Minibinder variants against a Hyphomicrobiales response regulator

The starting design is a 76-residue minibinder that rests its second and third helices, and the loop between them, against a response regulator from Hyphomicrobiales. All structures and binding outcomes here are computed predictions, not measurements.

Target: MAVFVIEDDEAVRDALVILLSQFGHQVSGYPDAESFLTDVLPGEDDVVLIDLGLPGLPGNQLLRWLNALAAPPRVVVISGQSQSAILDAMRDFSAVPVLRKPLTVGSLSAVL

Starting design: NPPPGEKPSKKELEEAYQEALERARREGVLEGATEEDLKELDRRVRAFLPNMSQFESKEEARELLFEYVEEFMENQ

The predicted pose of the binder on its target:
């Protein structure tokens, strides 16, 4: 089991990788969807944290790609956008946890 | 594990990409694309295309690739 973090903000990405690694997870961080998709894709026992506001392929589209896998991983979406923007971006998805920035130890641990 | 033969083969992935490009040309998605745009698009797609073998079907791969081409062109 591994945790994958797709987040274009280097400071946020680095902080997530460090924090999740301190929880004992194997963690990989990516700045965009394309670099993530070029590497080894996650399996059903893995977790993917996706920022909605990715450059290139948007985070909600990456979520669609992951759901198209034969054995989809669990996904958690993270966002700094307004509640209305989050609702609009996520309107075609159900039961996907969304964590709003700024992230806390508590909110991250609750979804993992 | 999914049953054998449901995942797209390497050949089916290449077909899906070419079919997505053909649809993109037919629908005008590639209008205004420079030679440099097309080279960059191809480079990016070919980097992740082999990993699309983990998708459920050639048809899903084709649809996702077409949408990727659309997004790529919108971000020029």
């Amino acid at each position: 089991m591994a945790v994958f973090v797709i987040e274009d903000d280097e400071a946020v990405r680095d902080a997530l990788v460090i924090l999740l690694s301190q929880f004992g997870h194997q963690v990989s961080g990516y700045p965009d969807a394309e670099s993530f998709l070029t590497d080894v894709l996650p399996g059903e026992d893995d977790v993917v944290l996706i920022d909605l506001g990715l450059p290139g392929l948007p985070g909600n589209q990456l979520l669609r790609w992951l759901n198209a896998l034969a054995a989809p991983p669990r996904v958690v979406v993270i966002s700094g956008q307004s509640q209305s923007a989050i609702l609009d971006a996520m309107r075609d998805f159900s039961a996907v946890p969304v964590l709003r920035k700024p992230l806390t130890v508590g909110s991250l641990s609750a979804v993992l | 594990n999914p049953p054998p033969g449901e995942k797209p083969s390497k050949k089916e992935l290449e077909e899906a990409y070419q079919e997505a490009l053909e649809r993109a040309r037919r629908e005008g998605v590639l209008e205004g694309a420079t030679e440099e745009d097309l080279k960059e698009l191809d480079r990016r797609v070919r980097a992740f295309l082999p990993n699309m073998s983990q998708f459920e079907s050639k048809e899903e791969a084709r649809e996702l690739l077409f949408e990727y081409v659309e997004e790529f062109m919108e971000n020029q």

The binder's Phe48, Met52, Phe55, Leu64 and Tyr68 gather around Trp65, on a target helix. Nearby, binder Asn51, Gln54 and Glu56 hydrogen-bond to the target's backbone, while Glu67, Tyr68 and Glu71 make polar contacts with its side chains. Each design is built on the running best, initially the starting design, and compared with it.

Glu67His replaces a third-helix glutamate that forms a salt bridge with target Arg64. The variant shows poorer predicted binding. It yields no reliable pose, but a mostly neutral histidine would be expected to lose the charge pairing.

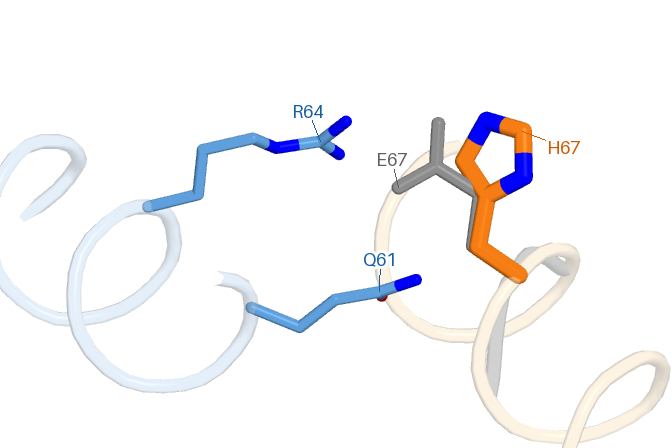
Glu67His overlaid on the starting pose, with the old side chain gray, the new one orange, and target Gln61 and Arg64 blue. Only one of the repeated predictions is pictured each time, with dashes for its possible hydrogen bonds; some don't hold up in repeat predictions, and the text doesn't count them.

Glu67Ser puts a small hydroxyl side chain in place of the same partner of target Arg64. Following this substitution, the binder is predicted to bind much less tightly. Its placement is uncertain; serine probably lacks both the charge and the reach to engage the arginine.

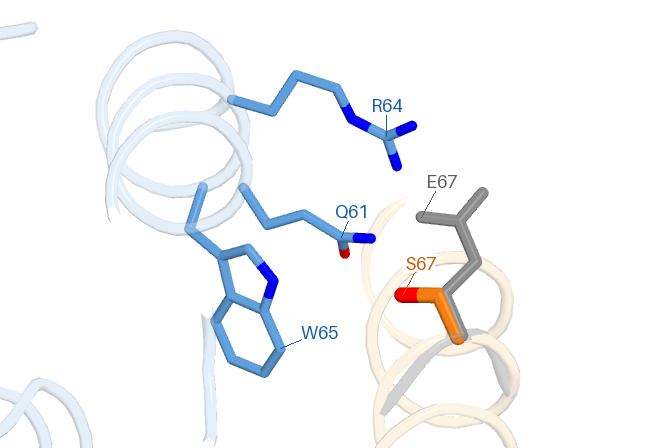
Glu67Ser overlaid on the starting pose, beside target Gln61, Arg64 and Trp65.

Glu56Met changes a loop residue whose backbone hydrogen-bonds to that of target Ala68. It greatly weakens predicted binding and leaves the pose unresolved. Methionine could make the same backbone bond, so the contacts do not explain the loss.

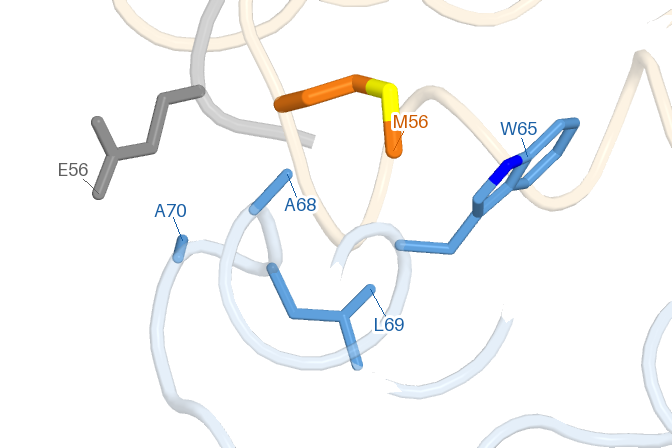
Glu56Met overlaid on the starting pose, near target Ala68, Leu69 and Ala70.

Asn51Ser shortens a second-helix residue that bonds to the backbone of target Leu37, Thr38 and Asp39 and rests against Leu41. The variant shows poorer computed binding. No dependable structure emerges, but one hydroxyl is unlikely to replace an amide's several hydrogen bonds.

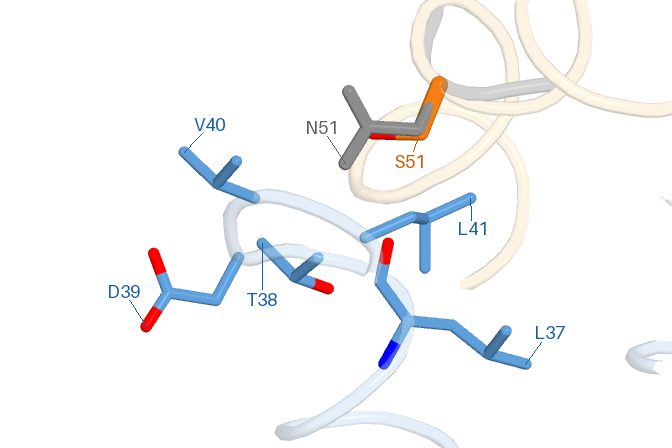
Asn51Ser overlaid on the starting pose, beside target Leu37, Thr38, Asp39 and Leu41.

Glu71Ile alters a third-helix residue that lies against target Pro58 and hydrogen-bonds to Gln61. With this change, the binder is expected to bind less tightly. The pose is uncertain, though isoleucine's inability to make that bond may contribute.

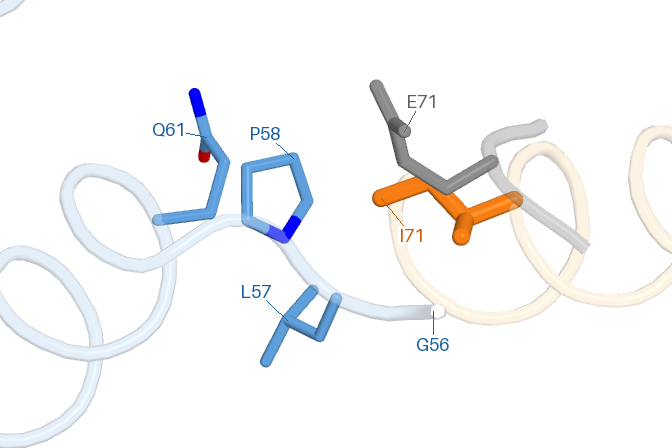
Glu71Ile with target Pro58 and Gln61.

Leu64Ala trims a third-helix side chain that leans on target Trp65. It weakens predicted binding. The model settles on no clear arrangement, but a methyl group would presumably cover less of the indole ring than leucine does.

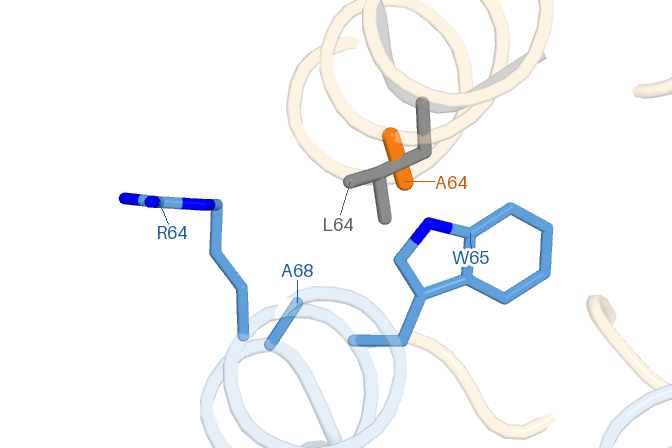
Leu64Ala with target Arg64, Trp65 and Ala68.

Met52Arg brings a charge to a second-helix position that also touches target Trp65. The variant shows far poorer predicted binding and cannot be placed reliably. A likely reason is the cost of taking arginine out of water and into a nonpolar cluster.

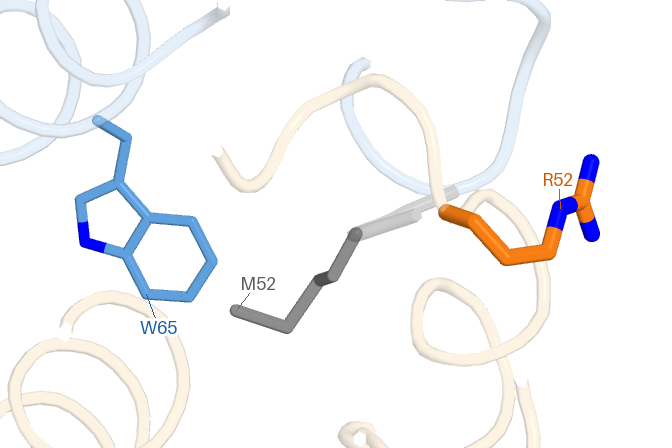
Met52Arg overlaid on the starting pose, next to target Trp65.

Leu64Tyr/Glu67Met/Tyr68Ala changes three third-helix residues. Leu64 touches target Trp65, Glu67 pairs with target Arg64, and Tyr68 contacts target Glu34, Leu57 and Trp65, hydrogen-bonding to the first. Following these substitutions, the binder is predicted to bind far less tightly. There is no trustworthy pose; lost polar bonds and disturbed packing could both contribute.

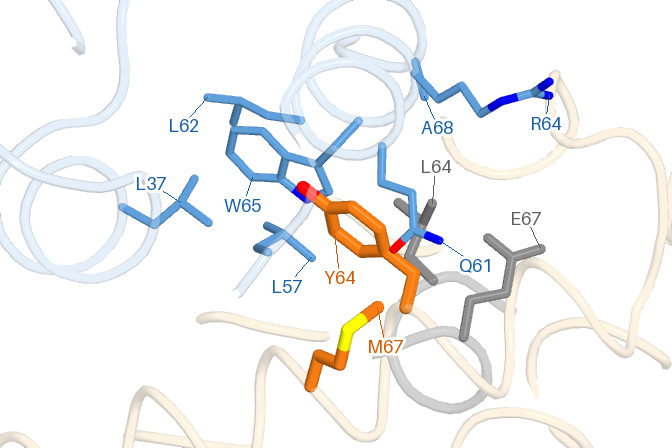
Leu64Tyr and Glu67Met among target Leu57, Gln61, Arg64 and Trp65.

In Ala47Gln/Gln54Phe/Glu60Trp, the original alanine grazes target Thr38, the glutamine touches target Leu41 and shares a backbone bond with Ala70, and the glutamate rests on target Ala68. The combination sharply weakens computed binding. With the pose undefined, crowding by three larger side chains is plausible, but none can be singled out.

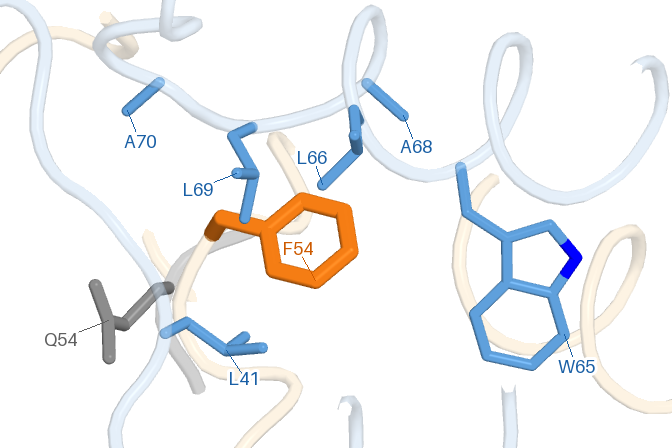
Gln54Phe overlaid on the starting pose, near target Leu41, Leu69 and Ala70.

Phe55Met exchanges a loop aromatic, in contact with target Trp65 and Leu69, for a flexible thioether. The variant shows much better predicted binding and becomes the running best. Met55 keeps both contacts and adds target Ala68, suggesting that it settles more easily against this surface in the present background.

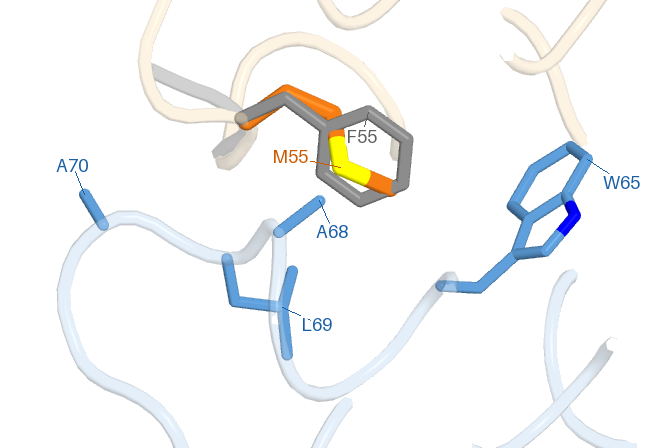
Phe55Met with target Trp65, Ala68 and Leu69.

Leu64Phe, made with Met55 in place, enlarges a residue that now touches both Arg64 and Trp65 of the target. The resulting binder is expected to bind much less tightly. Its pose is unclear, but together with the alanine result this suggests a space suited to leucine's size and shape.

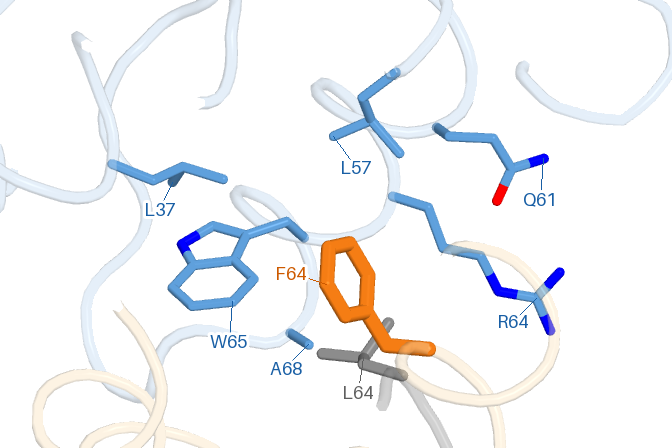
Leu64Phe with target Gln61, Arg64 and Trp65.

Phe48Val/Met55Ile/Glu60Leu replaces the phenylalanine against target Leu37 and Trp65, the methionine against target Trp65, Ala68 and Leu69, and the glutamate against target Ala68. It weakens predicted binding. Val48 keeps its partners, but Ile55 reaches only target Ala68, which Leu60 merely brushes, and binder Asn51 loses its bond to target Thr38. Thinner packing by the loop may matter, although no substitution is tested alone.

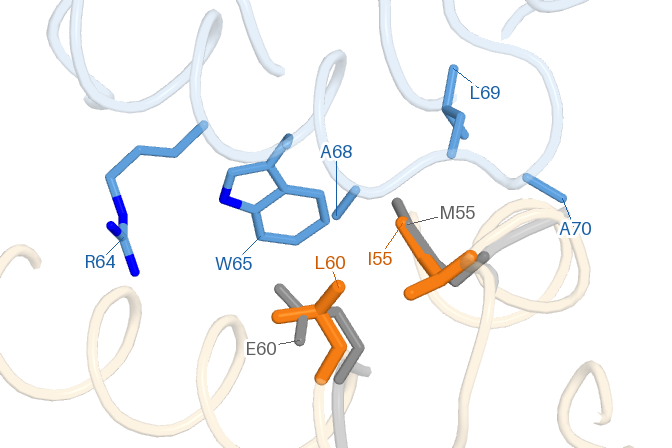
Met55Ile and Glu60Leu with target Trp65, Ala68 and Leu69.

Glu56Lys reverses the charge of the loop residue that shares a backbone bond with target Ala68. The variant shows better computed binding, so Lys56 joins Met55 in the running best. Lysine keeps that bond, adds one to the backbone of target Asn67, and lies along target Ala68 and Leu69. Since methionine fares badly here in the starting design, the gain probably involves the amine and goes beyond removing an acid.

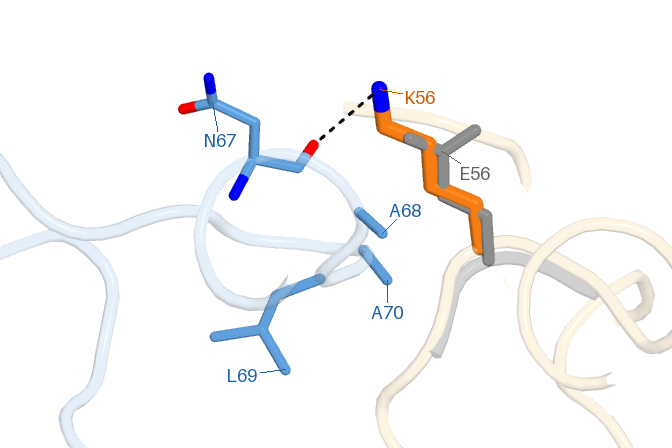
Glu56Lys with target Asn67, Ala68 and Leu69.

Met55Lys places a lysine at the neighboring loop position, where methionine covers target Trp65, Ala68 and Leu69. Following this substitution, the binder is predicted to bind far less tightly. No convincing pose is found; these nonpolar partners probably offer nothing to compensate for burying a charge.

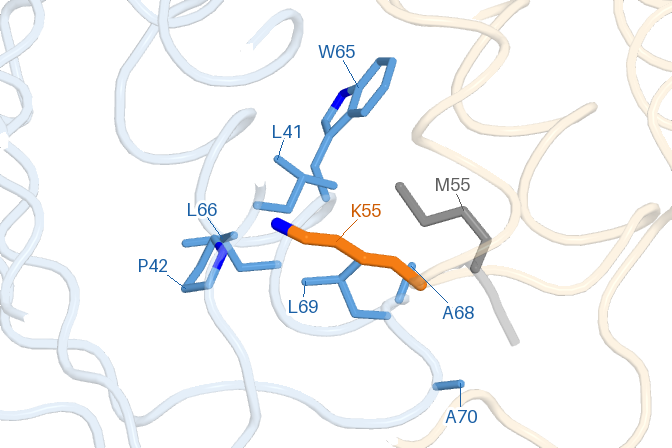
Met55Lys overlaid on the earlier design's pose, near target Trp65, Ala68 and Leu69.

Phe48Leu/Met55Phe/Glu71Ile changes the ring against target Leu37 and Trp65, the methionine against target Trp65, Ala68 and Leu69, and a glutamate that now contacts only target Pro58. It improves predicted binding, and all three substitutions are carried forward with Lys56. Leu48 adds target Thr38, Phe55 keeps methionine's partners, and Ile71 touches target Pro58 and Gln61. Binder Asn51 loses its bond to target Thr38, and binder Gln54 leaves target Leu41.

Broader nonpolar packing may outweigh those losses, but the credit belongs to the set. Background seems to matter: in the starting design, Phe55 ranks well below methionine, and Glu71Ile removes a hydrogen bond that is already absent here.

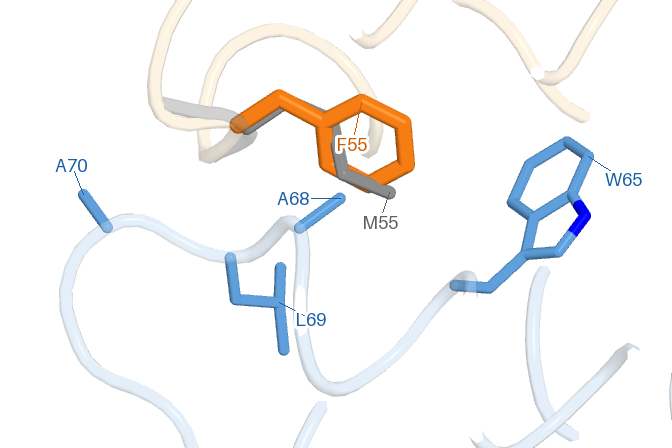
Met55Phe with target Trp65, Ala68 and Leu69.

Arg44Phe/Phe55Trp/Glu67Asp alters a second-helix arginine paired with target Glu34, the loop ring on target Trp65, Ala68 and Leu69, and the glutamate now bonded to target Gln61 and Arg64. The variant shows far poorer predicted binding. Phe44 rests on target Glu34 and Thr38 without a salt bridge, Trp55 keeps the same partners, and Asp67 holds only target Arg64. Binder Gln54 regains target Leu41, but binder Asn51 and Tyr68 lose their bonds to target Asp39 and Glu34, respectively. The depleted polar network is a plausible cause.

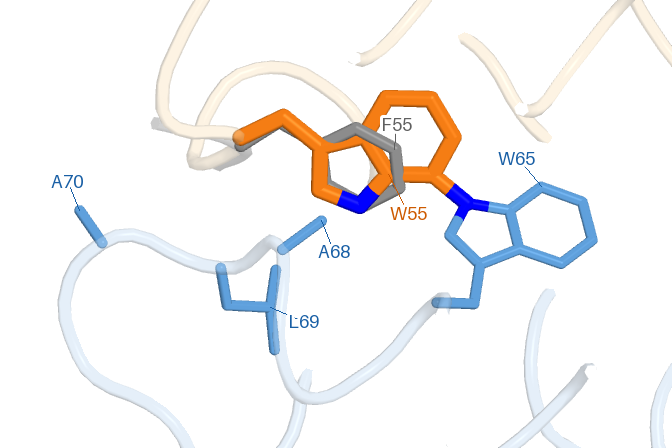
Phe55Trp with target Trp65, Ala68 and Leu69.

Leu64Asp introduces an acid where leucine meets target Arg64 and Trp65. With it, the binder is expected to bind much less tightly. The geometry is unresolved, but a short carboxylate beside the indole probably costs more than any attraction to the arginine repays.

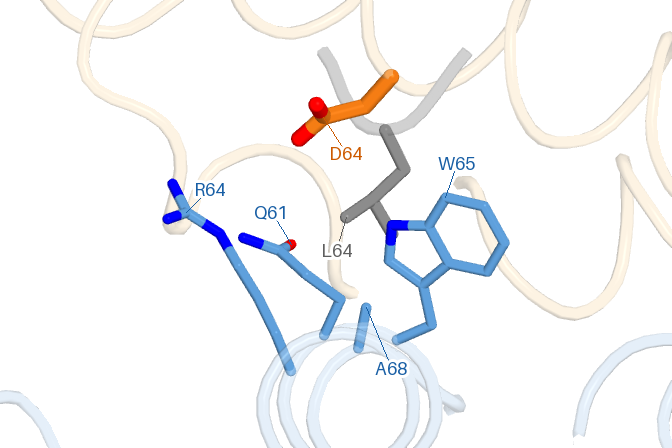
Leu64Asp with target Arg64, Trp65 and Ala68.

Phe55Leu swaps the ring on target Trp65, Ala68 and Leu69 for a smaller aliphatic group. It has essentially no effect on predicted binding, and the running best keeps Phe55. Leu55 retains target Ala68 and Leu69, both it and binder Leu48 lose target Trp65, and binder Glu67 gains packing against target Arg64. In this background, position 55 apparently need not reach the tryptophan.

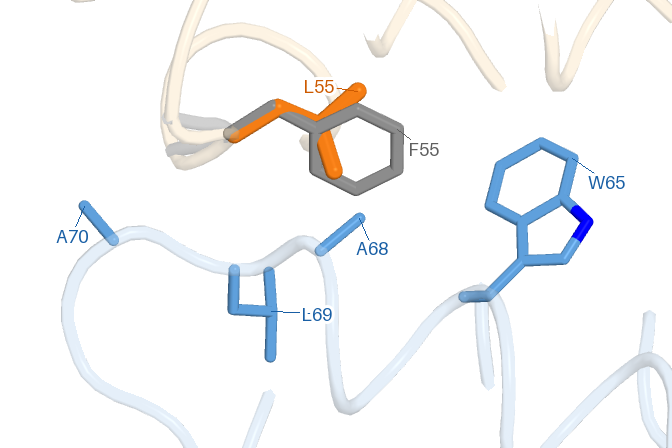
Phe55Leu with target Trp65, Ala68 and Leu69.

Arg44Leu/Asn51Gln/Met52Phe replaces the arginine paired with target Glu34, the asparagine that touches target Leu41 and bonds to the backbone of Leu37 and Asp39, and the methionine on target Trp65. The variant shows much poorer computed binding. Leu44 makes no lasting contact, Gln51 loses the bond to target Asp39, and Phe52 stays on the tryptophan. Binder Gln54 regains target Leu41, while binder Glu67 loses target Gln61. Lost polar contacts may again be responsible, though their shares cannot be separated.

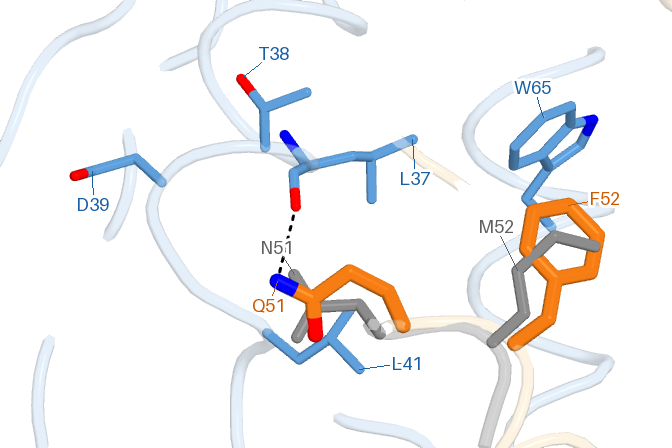
Asn51Gln and Met52Phe with target Leu37, Asp39, Leu41 and Trp65.

The best design overall is Phe48Leu/Glu56Lys/Glu71Ile, with position 55 back at its starting phenylalanine. It is predicted to bind far better than the starting design, and its interface is modeled with confidence.

Final design: NPPPGEKPSKKELEEAYQEALERARREGVLEGATEEDLKELDRRVRALLPNMSQFKSKEEARELLFEYVEIFMENQ

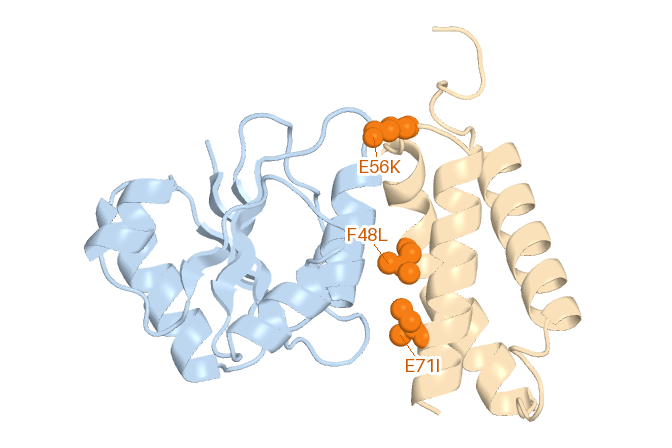
The whole final complex, with the target pale blue, the binder pale orange, and side chains that differ from the start as orange spheres.

The predictions favor a fitted nonpolar cluster around target Trp65, formed by binder Leu48, Met52, Phe55, Leu64 and Tyr68. Leucine outranks smaller, larger and acidic replacements at 64. Position 55 suits a hydrophobic side chain that reaches target Ala68 and Leu69, with methionine, phenylalanine or leucine serving according to background. Binder Leu48 and Ile71 are supported only in combination with the return to Phe55.

Around that cluster, the predictions favor Lys56 and Asn51 bonding to the target's backbone and Glu67 pairing with target Arg64. Binder Arg44 and Tyr68 appear worth keeping against target Glu34, though that evidence comes from combined substitutions. The changes to avoid are charged residues at binder positions 52, 55 and 64, methionine at 56, and replacements that remove the amide at 51 or the acid at 67.